Designing a nanobody against an archaeal YhbY family RNA-binding protein

The target was a YhbY family RNA-binding protein from Archaea.

Target sequence: MLPVLRSRAMLLEPAVRIGKNGLTPAVIREIDALLDKRKLVKIKLLKSSMETAEKQQLITAAAKETGALLVQSAGMTFALYREAPGPRPK

Starting nanobody, numbered sequentially along the chain: QVQLVESGGGLVRTGGSLRLSCAASGSNLDYASMKWYRQAPGLQREWIATIYPSGKTDYASSVEGRFTGSRENEETVYLYLNNLEPEDTAVYYCEVRLSGSGQAYWGQGTQVTVSS

The predicted pose of the binder on its target:
Amino acid sequence: MLPVLRSRAMLLEPAVRIGKNGLTPAVIREIDALLDKRKLVKIKLLKSSMETAEKQQLITAAAKETGALLVQSAGMTFALYREAPGPRPK
Amino acid sequence: QVQLVESGGGLVRTGGSLRLSCAASGSNLDYASMKWYRQAPGLQREWIATIYPSGKTDYASSVEGRFTGSRENEETVYLYLNNLEPEDTAVYYCEVRLSGSGQAYWGQGTQVTVSS
């Protein structure tokens, strides 16, 4: 599963861009909605001079807040994967 | 297997308040976001609030300022409904997502009825 996801992530264009304000509730909501729709989402960090520790903290937080699996991290991009929601009650 | 139980619904007058609870249970589970939705008769299910693992919250514009979500612990969240209006009448549902897999579970709902 993970090697397949990494291969697919390499071919994706970033769907979400995270700017200087970081991981705001609005950004998390956007990622969350895209994960529901597409399962696999690539995100790009726009801050050009980000330290490695700051980058890792942001990526870790994005995965945690969305409940997603970190599939890939390369340069200033990373990819998250999450299963679609189960059947809606009714 | 995750089981969700919403509670705290009931009948309340316009201007009144309620506290809803969502309690998740299951073995060896790490919960991520917990969300509140509502569905009025004849309408689509509407997202109203999200409580993230960090404790951050996010609200739909229709309830912002009147509703407040909070996390008591990893398994339990609350939704405080204030200044209730008849338009808030709906079945309120909780959704929980697991960390890692992102798998989502839903509760059966709790009825809120606001009388004029």
């Amino acid at each position: 599963m993970l090697p397949v996801l990494r291969s697919r992530a390499m071919l994706l264009e970033p769907a979400v861009r995270i700017g200087k304000n970081g991981l705001t509730p609005a950004v998390i909501r956007e990622i969350d909605a895209l994960l529901d729709k597409r399962k696999l989402v690539k995100i790009k960090l726009l801050k050009s001079s980000m330290e490695t520790a700051e980058k890792q903290q942001l990526i870790t937080a994005a995965a945690k807040e969305t409940g997603a699996l970190l599939v890939q991290s390369a340069g200033m991009t990373f990819a998250l994967y999450r299963e679609a929601p189960g059947p809606r009650p009714k | 297997q995750v089981q969700l139980v919403e509670s705290g619904g009931g009948l309340v007058r316009t201007g009144g308040s309620l506290r809803l609870s969502c309690a998740a249970s299951g073995s060896n589970l790490d919960y991520a976001s917990m969300k509140w939705y509502r569905q009025a008769p004849g309408l689509q299910r509407e997202w109203i609030a999200t409580i993230y693992p960090s404790g951050k919250t996010d609200y739909a514009s229709s309830v912002e300022g009147r509703f407040t979500g909070s996390r008591e612990n990893e398994e339990t969240v609350y939704l405080y409904l204030n200044n209730l209006e008849p338009e808030d009448t709906a079945v309120y549902y909780c959704e929980v997502r697991l960390s890692g897999s992102g798998q989502a579970y839903w509760g059966q709902g709790t009825q809120v009825t606001v009388s004029s």

All structures and outcomes described here were computed, and none was measured.

The first candidate paired D30W with S101L. The binder's Asp30, in CDR1, formed a salt bridge with the target's Lys64, while Ser101 in CDR3 only grazed the target. The modelled interaction got much weaker than in the starting design, the initial reference. No reliable pose emerged, and either larger side chain could have been responsible.

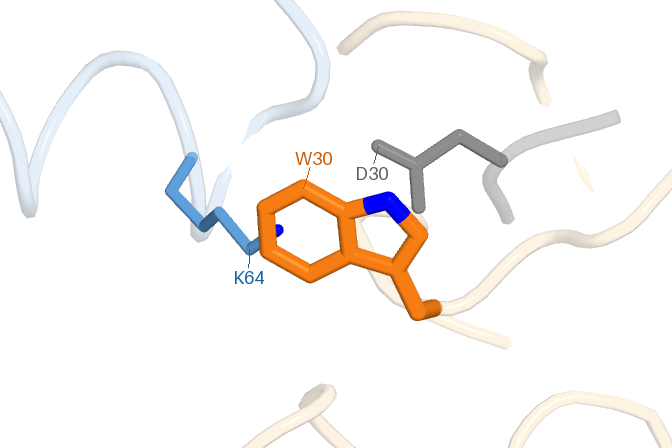
D30W on the reference pose near Lys64, with the old side chain gray, the new one orange and target residues blue. Only one of the repeated predictions is pictured each time, with dashes for its possible hydrogen bonds; the text goes by what most predictions agree on, which may be fewer bonds.

Next came S54N with L98F. Ser54 in CDR2 hydrogen-bonded to the target's Glu65 through backbone and side chain, and Leu98 in CDR3 brushed the target's Gly67. This pair came out far behind in the prediction. Its placement was uncertain, though asparagine may have disturbed the bonds to Glu65.

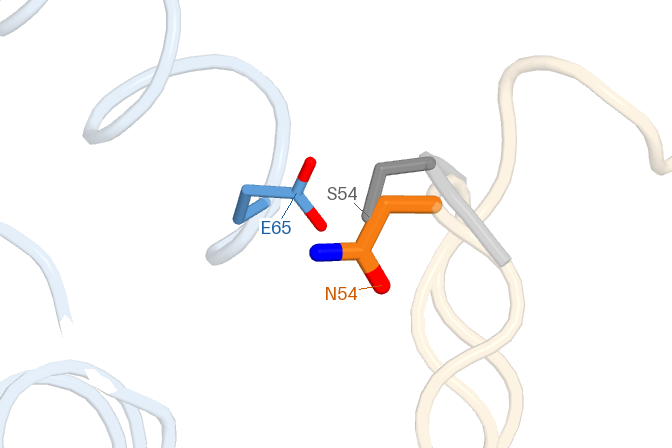
S54N beside the target's Glu65.

G102S altered a CDR3 glycine that shared a backbone hydrogen bond with the target's Gly67. It was predicted to diminish binding, and the model settled on no clear pose. Glycine allows backbone shapes that other residues resist, which this loop may have needed.

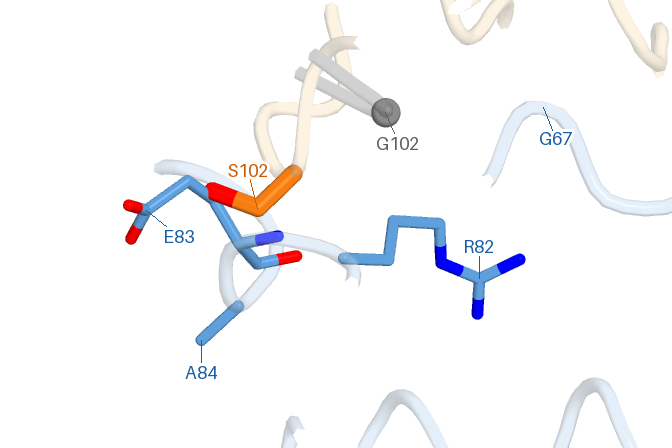
G102S on the reference pose, with the target's Gly67, Arg82, Glu83 and Ala84.

S54A and R97K were tried together. Ser54 bonded to the target's Glu65, while Arg97 in CDR3 formed a salt bridge with the target's Asp36 and lay against its Arg82 despite their like charges. The modelled interaction weakened sharply, leaving no dependable pose. Alanine lacks serine's hydroxyl and lysine offers fewer hydrogen bonds than arginine, so either loss might have mattered.

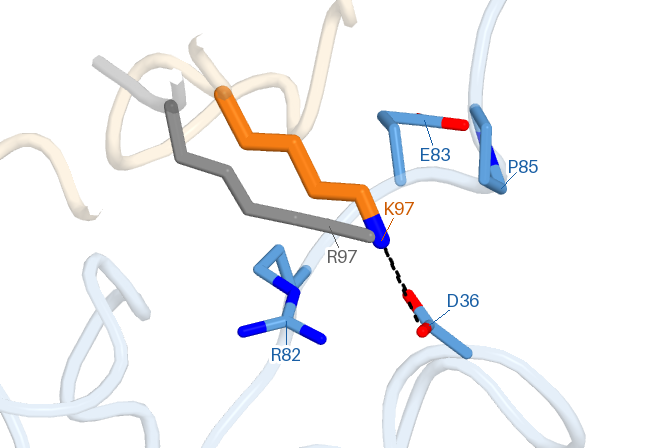
R97K with the target's Asp36, Arg82, Glu83 and Pro85.

Another candidate combined P53T and G102A. Pro53 in CDR2 rested on the target's Lys64 and Glu65, and Gly102 bonded to its Gly67. The candidate came out behind in the prediction. In a shifted pose, Thr53 hydrogen-bonded to Glu65, while Ala102 touched the target's Tyr81 and bonded to the backbone of its Glu83. The binder's Ser54 and Arg45 lost hydrogen bonds, so the new contacts apparently did not repay the rearrangement.

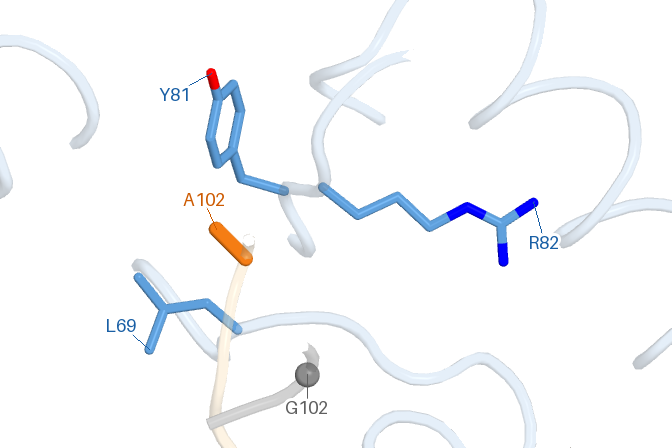
G102A, with the old binder laid onto the new pose, near the target's Leu69, Tyr81 and Arg82.

E95R reversed the charge of a CDR3 residue that scarcely reached the target's Pro85. Predicted binding was greatly diminished, with no trustworthy pose. So faint a contact did not explain this, although another positive charge near the binder's Arg97 may have been unfavorable.

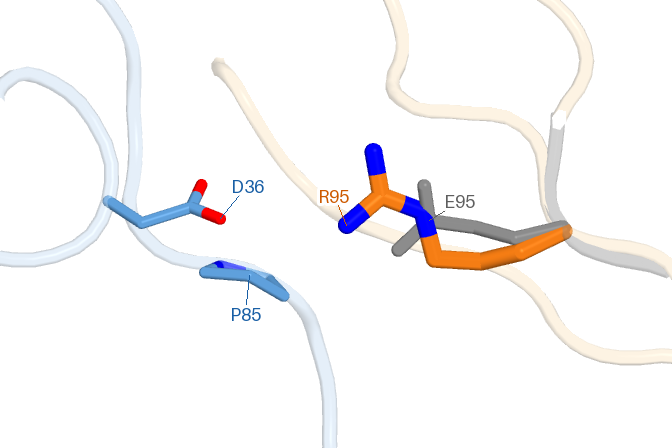
E95R on the reference pose, with the target's Asp36 and Pro85.

R97L replaced the arginine that paired with the target's Asp36 and leaned on its Arg82. The modelled interaction became far weaker, and the binder could not be placed with confidence. Leucine cannot form a salt bridge. Since the lysine candidate also fell behind, arginine's reach and shape may have mattered along with its charge.

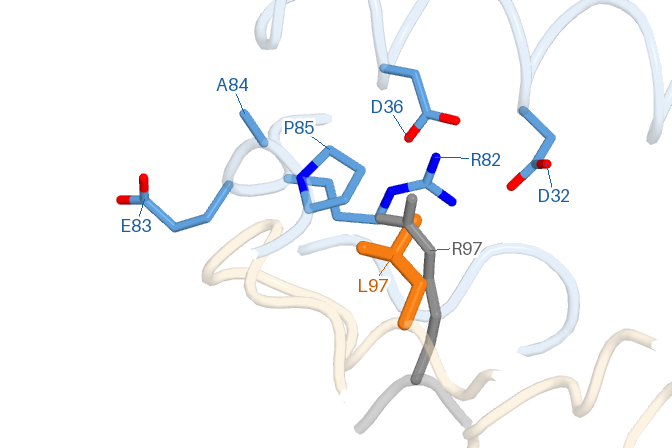
R97L on the reference pose, among the target's Asp32, Asp36, Arg82 and Pro85.

A32D and A104H changed two alanines. Ala32 in CDR1 lightly touched the target's Lys64 and Gly67, and Ala104 in CDR3 sat against its Pro85. The prediction put this candidate far behind, without a clear pose. A charge at the first site or bulk at the second could have disrupted the fit.

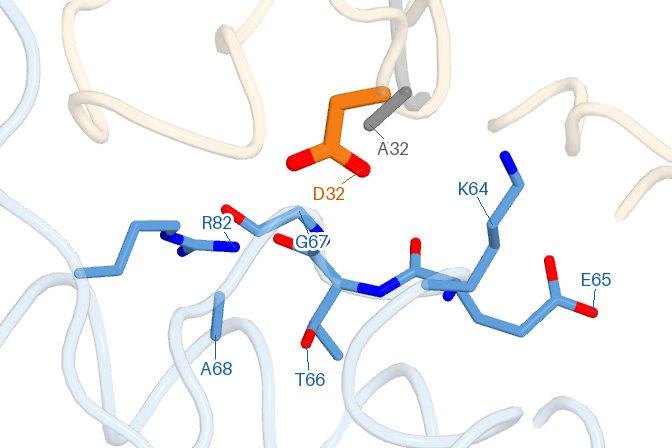
A32D on the reference pose, near the target's Lys64, Glu65, Thr66 and Gly67.

G100L added a branched side chain where CDR3 skimmed the target's Gly67, Ala68 and Leu69. It was predicted to diminish binding severely. No convincing pose was found, perhaps because the loop needed glycine's small size or flexibility.

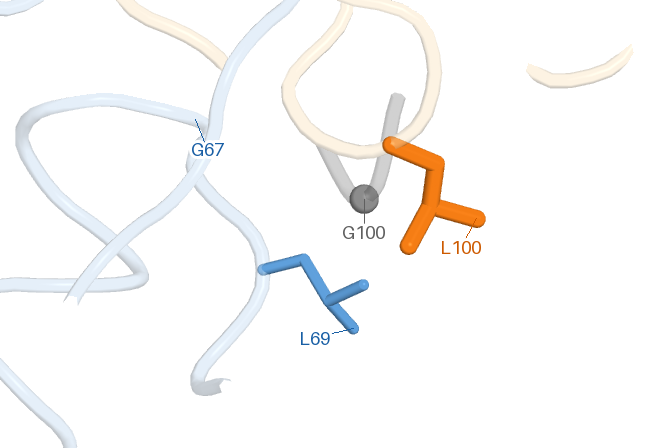
G100L on the reference pose, beside the target's Gly67 and Leu69.

D30N was then combined with A104S. Asp30 held the salt bridge to the target's Lys64, and Ala104 lay on its Pro85. The modelled interaction got stronger, and this candidate became the reference. Asn30 made no lasting target contact, Ser104 stayed on Pro85, and the binder's framework Arg45 gained a backbone hydrogen bond to the target's Arg88. The salt bridge was apparently dispensable, but neither substitution could be credited alone.

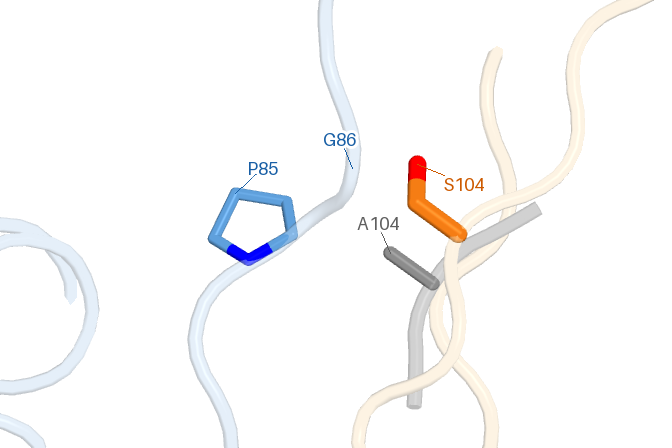
A104S beside the target's Pro85 and Gly86.

On that background came Y52D with L98S. Tyr52 in CDR2 packed against the target's Ile28 and Glu65, while Leu98 barely met its Gly67. The pair fell far behind in the prediction and gave no reliable pose. Aspartate removed the ring and may have been repelled by Glu65, though losing the leucine could also have contributed.

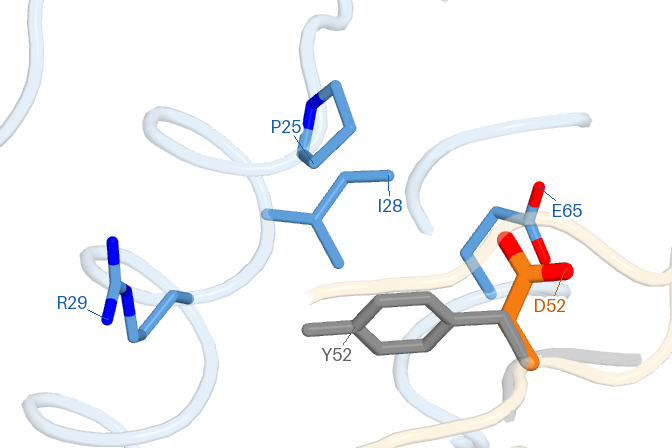
Y52D on the reference pose, with the target's Pro25, Ile28, Arg29 and Glu65.

P53N replaced the proline resting on the target's Lys64 and Glu65. Modelled binding became much weaker. Asn53 made a backbone hydrogen bond to Glu65 but lacked that packing, and the binder's Arg45 and Arg97 lost bonds to the target's Arg88 and Glu83, respectively. Together with the threonine candidate, this suggested that proline's fit and rigidity outweighed an added hydrogen bond.

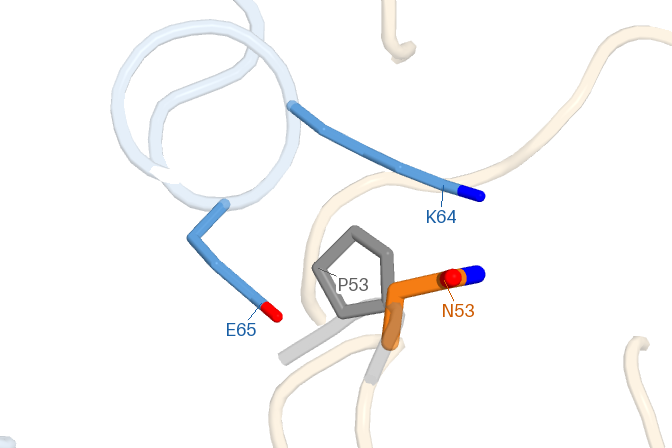
P53N with the target's Lys64 and Glu65.

S99P and G102R both lay in CDR3. Ser99 grazed the target's Gly67, and Gly102 now only skirted its Arg82 and Glu83. Together they were predicted to diminish binding greatly. With no dependable pose, a stiffened loop and a bulky side chain in place of glycine were both plausible causes.

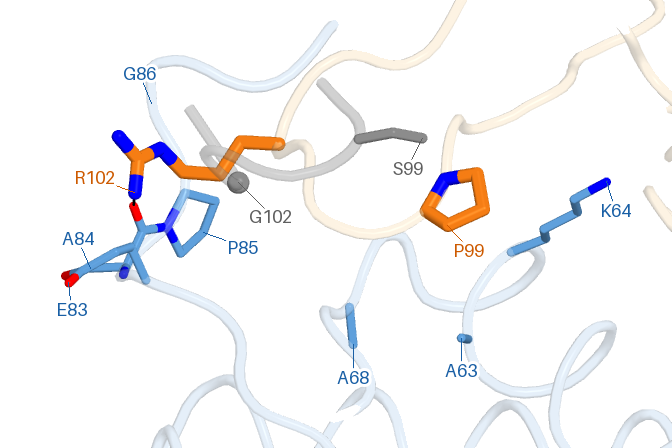
G102R and S99P, with target residues including Lys64, Ala68, Glu83 and Pro85.

S33F placed an aromatic ring in CDR1, where serine had hardly reached the target's Glu65. It was predicted to boost binding and joined D30N and A104S in the reference. Phe33 packed against the target's Asp32, Thr66 and Arg82, probably filling space that serine left empty. This seemed to outweigh losses elsewhere, including hydrogen bonds from the binder's Arg45 and Arg97.

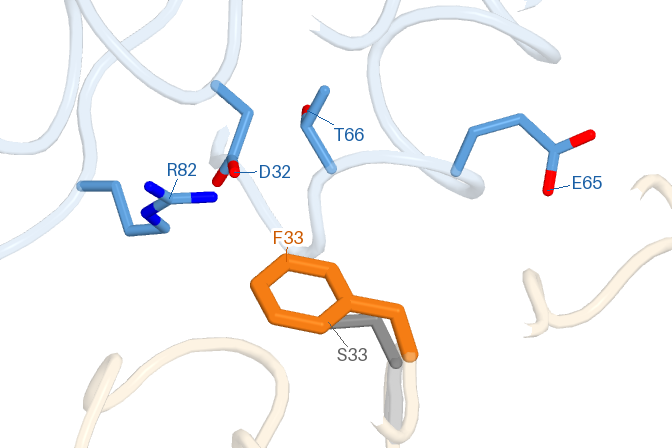
S33F among the target's Asp32, Glu65, Thr66 and Arg82.

G102S was tried on this reference, where the glycine lightly touched the target from Arg82 to Pro85. It came out far behind in the prediction. Ser102 packed on the target's Glu83, but the binder's Phe33 lost contact with the target's Asp32. Every candidate replacing Gly102 had trailed, suggesting that a side chain here upset the loop's fit.

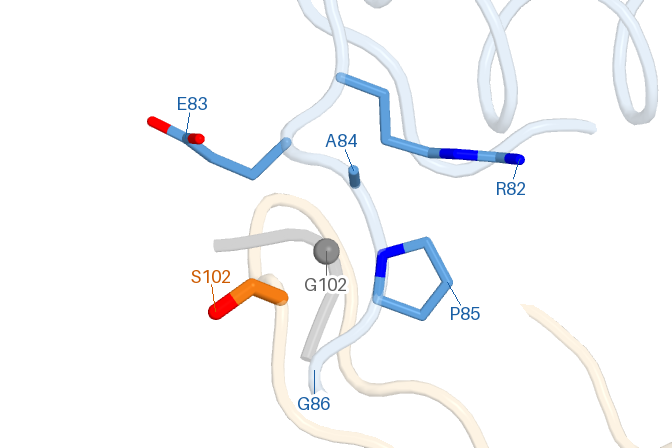
G102S along the target's Arg82, Glu83, Ala84, Pro85 and Gly86.

Y52R exchanged the ring lying on the target's Ile28 and Glu65 for a long, positive side chain. The modelled interaction got far weaker. In a different pose, Arg52 formed a salt bridge with the target's Asp32, bonded to its Glu65 backbone and touched its Pro87. Neither charge had served at this position, which suggested that packing on Ile28 helped seat the binder.

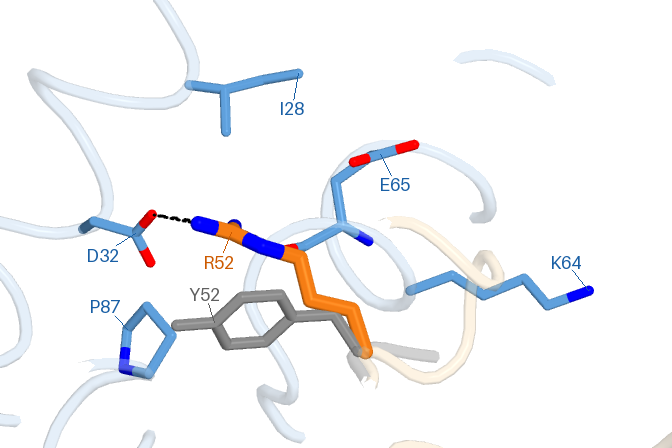
Y52R, with the old binder laid onto the new pose, near the target's Ile28, Asp32, Glu65 and Pro87.

The best design carried D30N, S33F and A104S. It came out far ahead of the start in the prediction, although its modelled interface was only moderately confident.

Final sequence: QVQLVESGGGLVRTGGSLRLSCAASGSNLNYAFMKWYRQAPGLQREWIATIYPSGKTDYASSVEGRFTGSRENEETVYLYLNNLEPEDTAVYYCEVRLSGSGQSYWGQGTQVTVSS

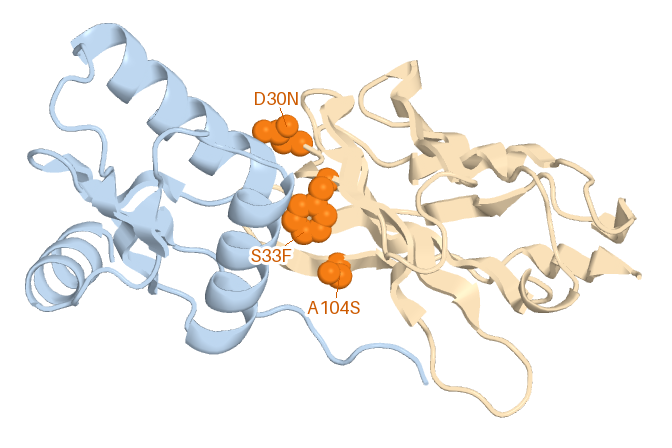
The final complex, with the target pale blue, the binder pale orange and side chains that differ from the start as orange spheres.

Against this target, the predictions favored an aromatic ring at binder position 33, packed on the target's Asp32, Thr66 and Arg82. They also favored keeping Tyr52 and Pro53 against the target's Ile28, Lys64 and Glu65, and Arg97 paired with its Asp36. The binder's Ser54 kept its bonds to Glu65 but was never changed alone.

Untested positions completed the interface. The binder's Lys35 and Asp58 formed salt bridges with the target's Asp32 and Arg29, respectively. Its Lys56 bonded to the target's Leu23 backbone, and its Trp106 lay on the target's Arg88 and Pro89.

In CDR3, the predictions favored glycine at 102 and at 100, which finally bonded to the backbone of the target's Gly67. Asn30 and a small Ser104 were favored as a pair. The changes to avoid were side chains on those glycines, a charge reversal at 95, and trading the packing at 52 or 53 for new polar contacts.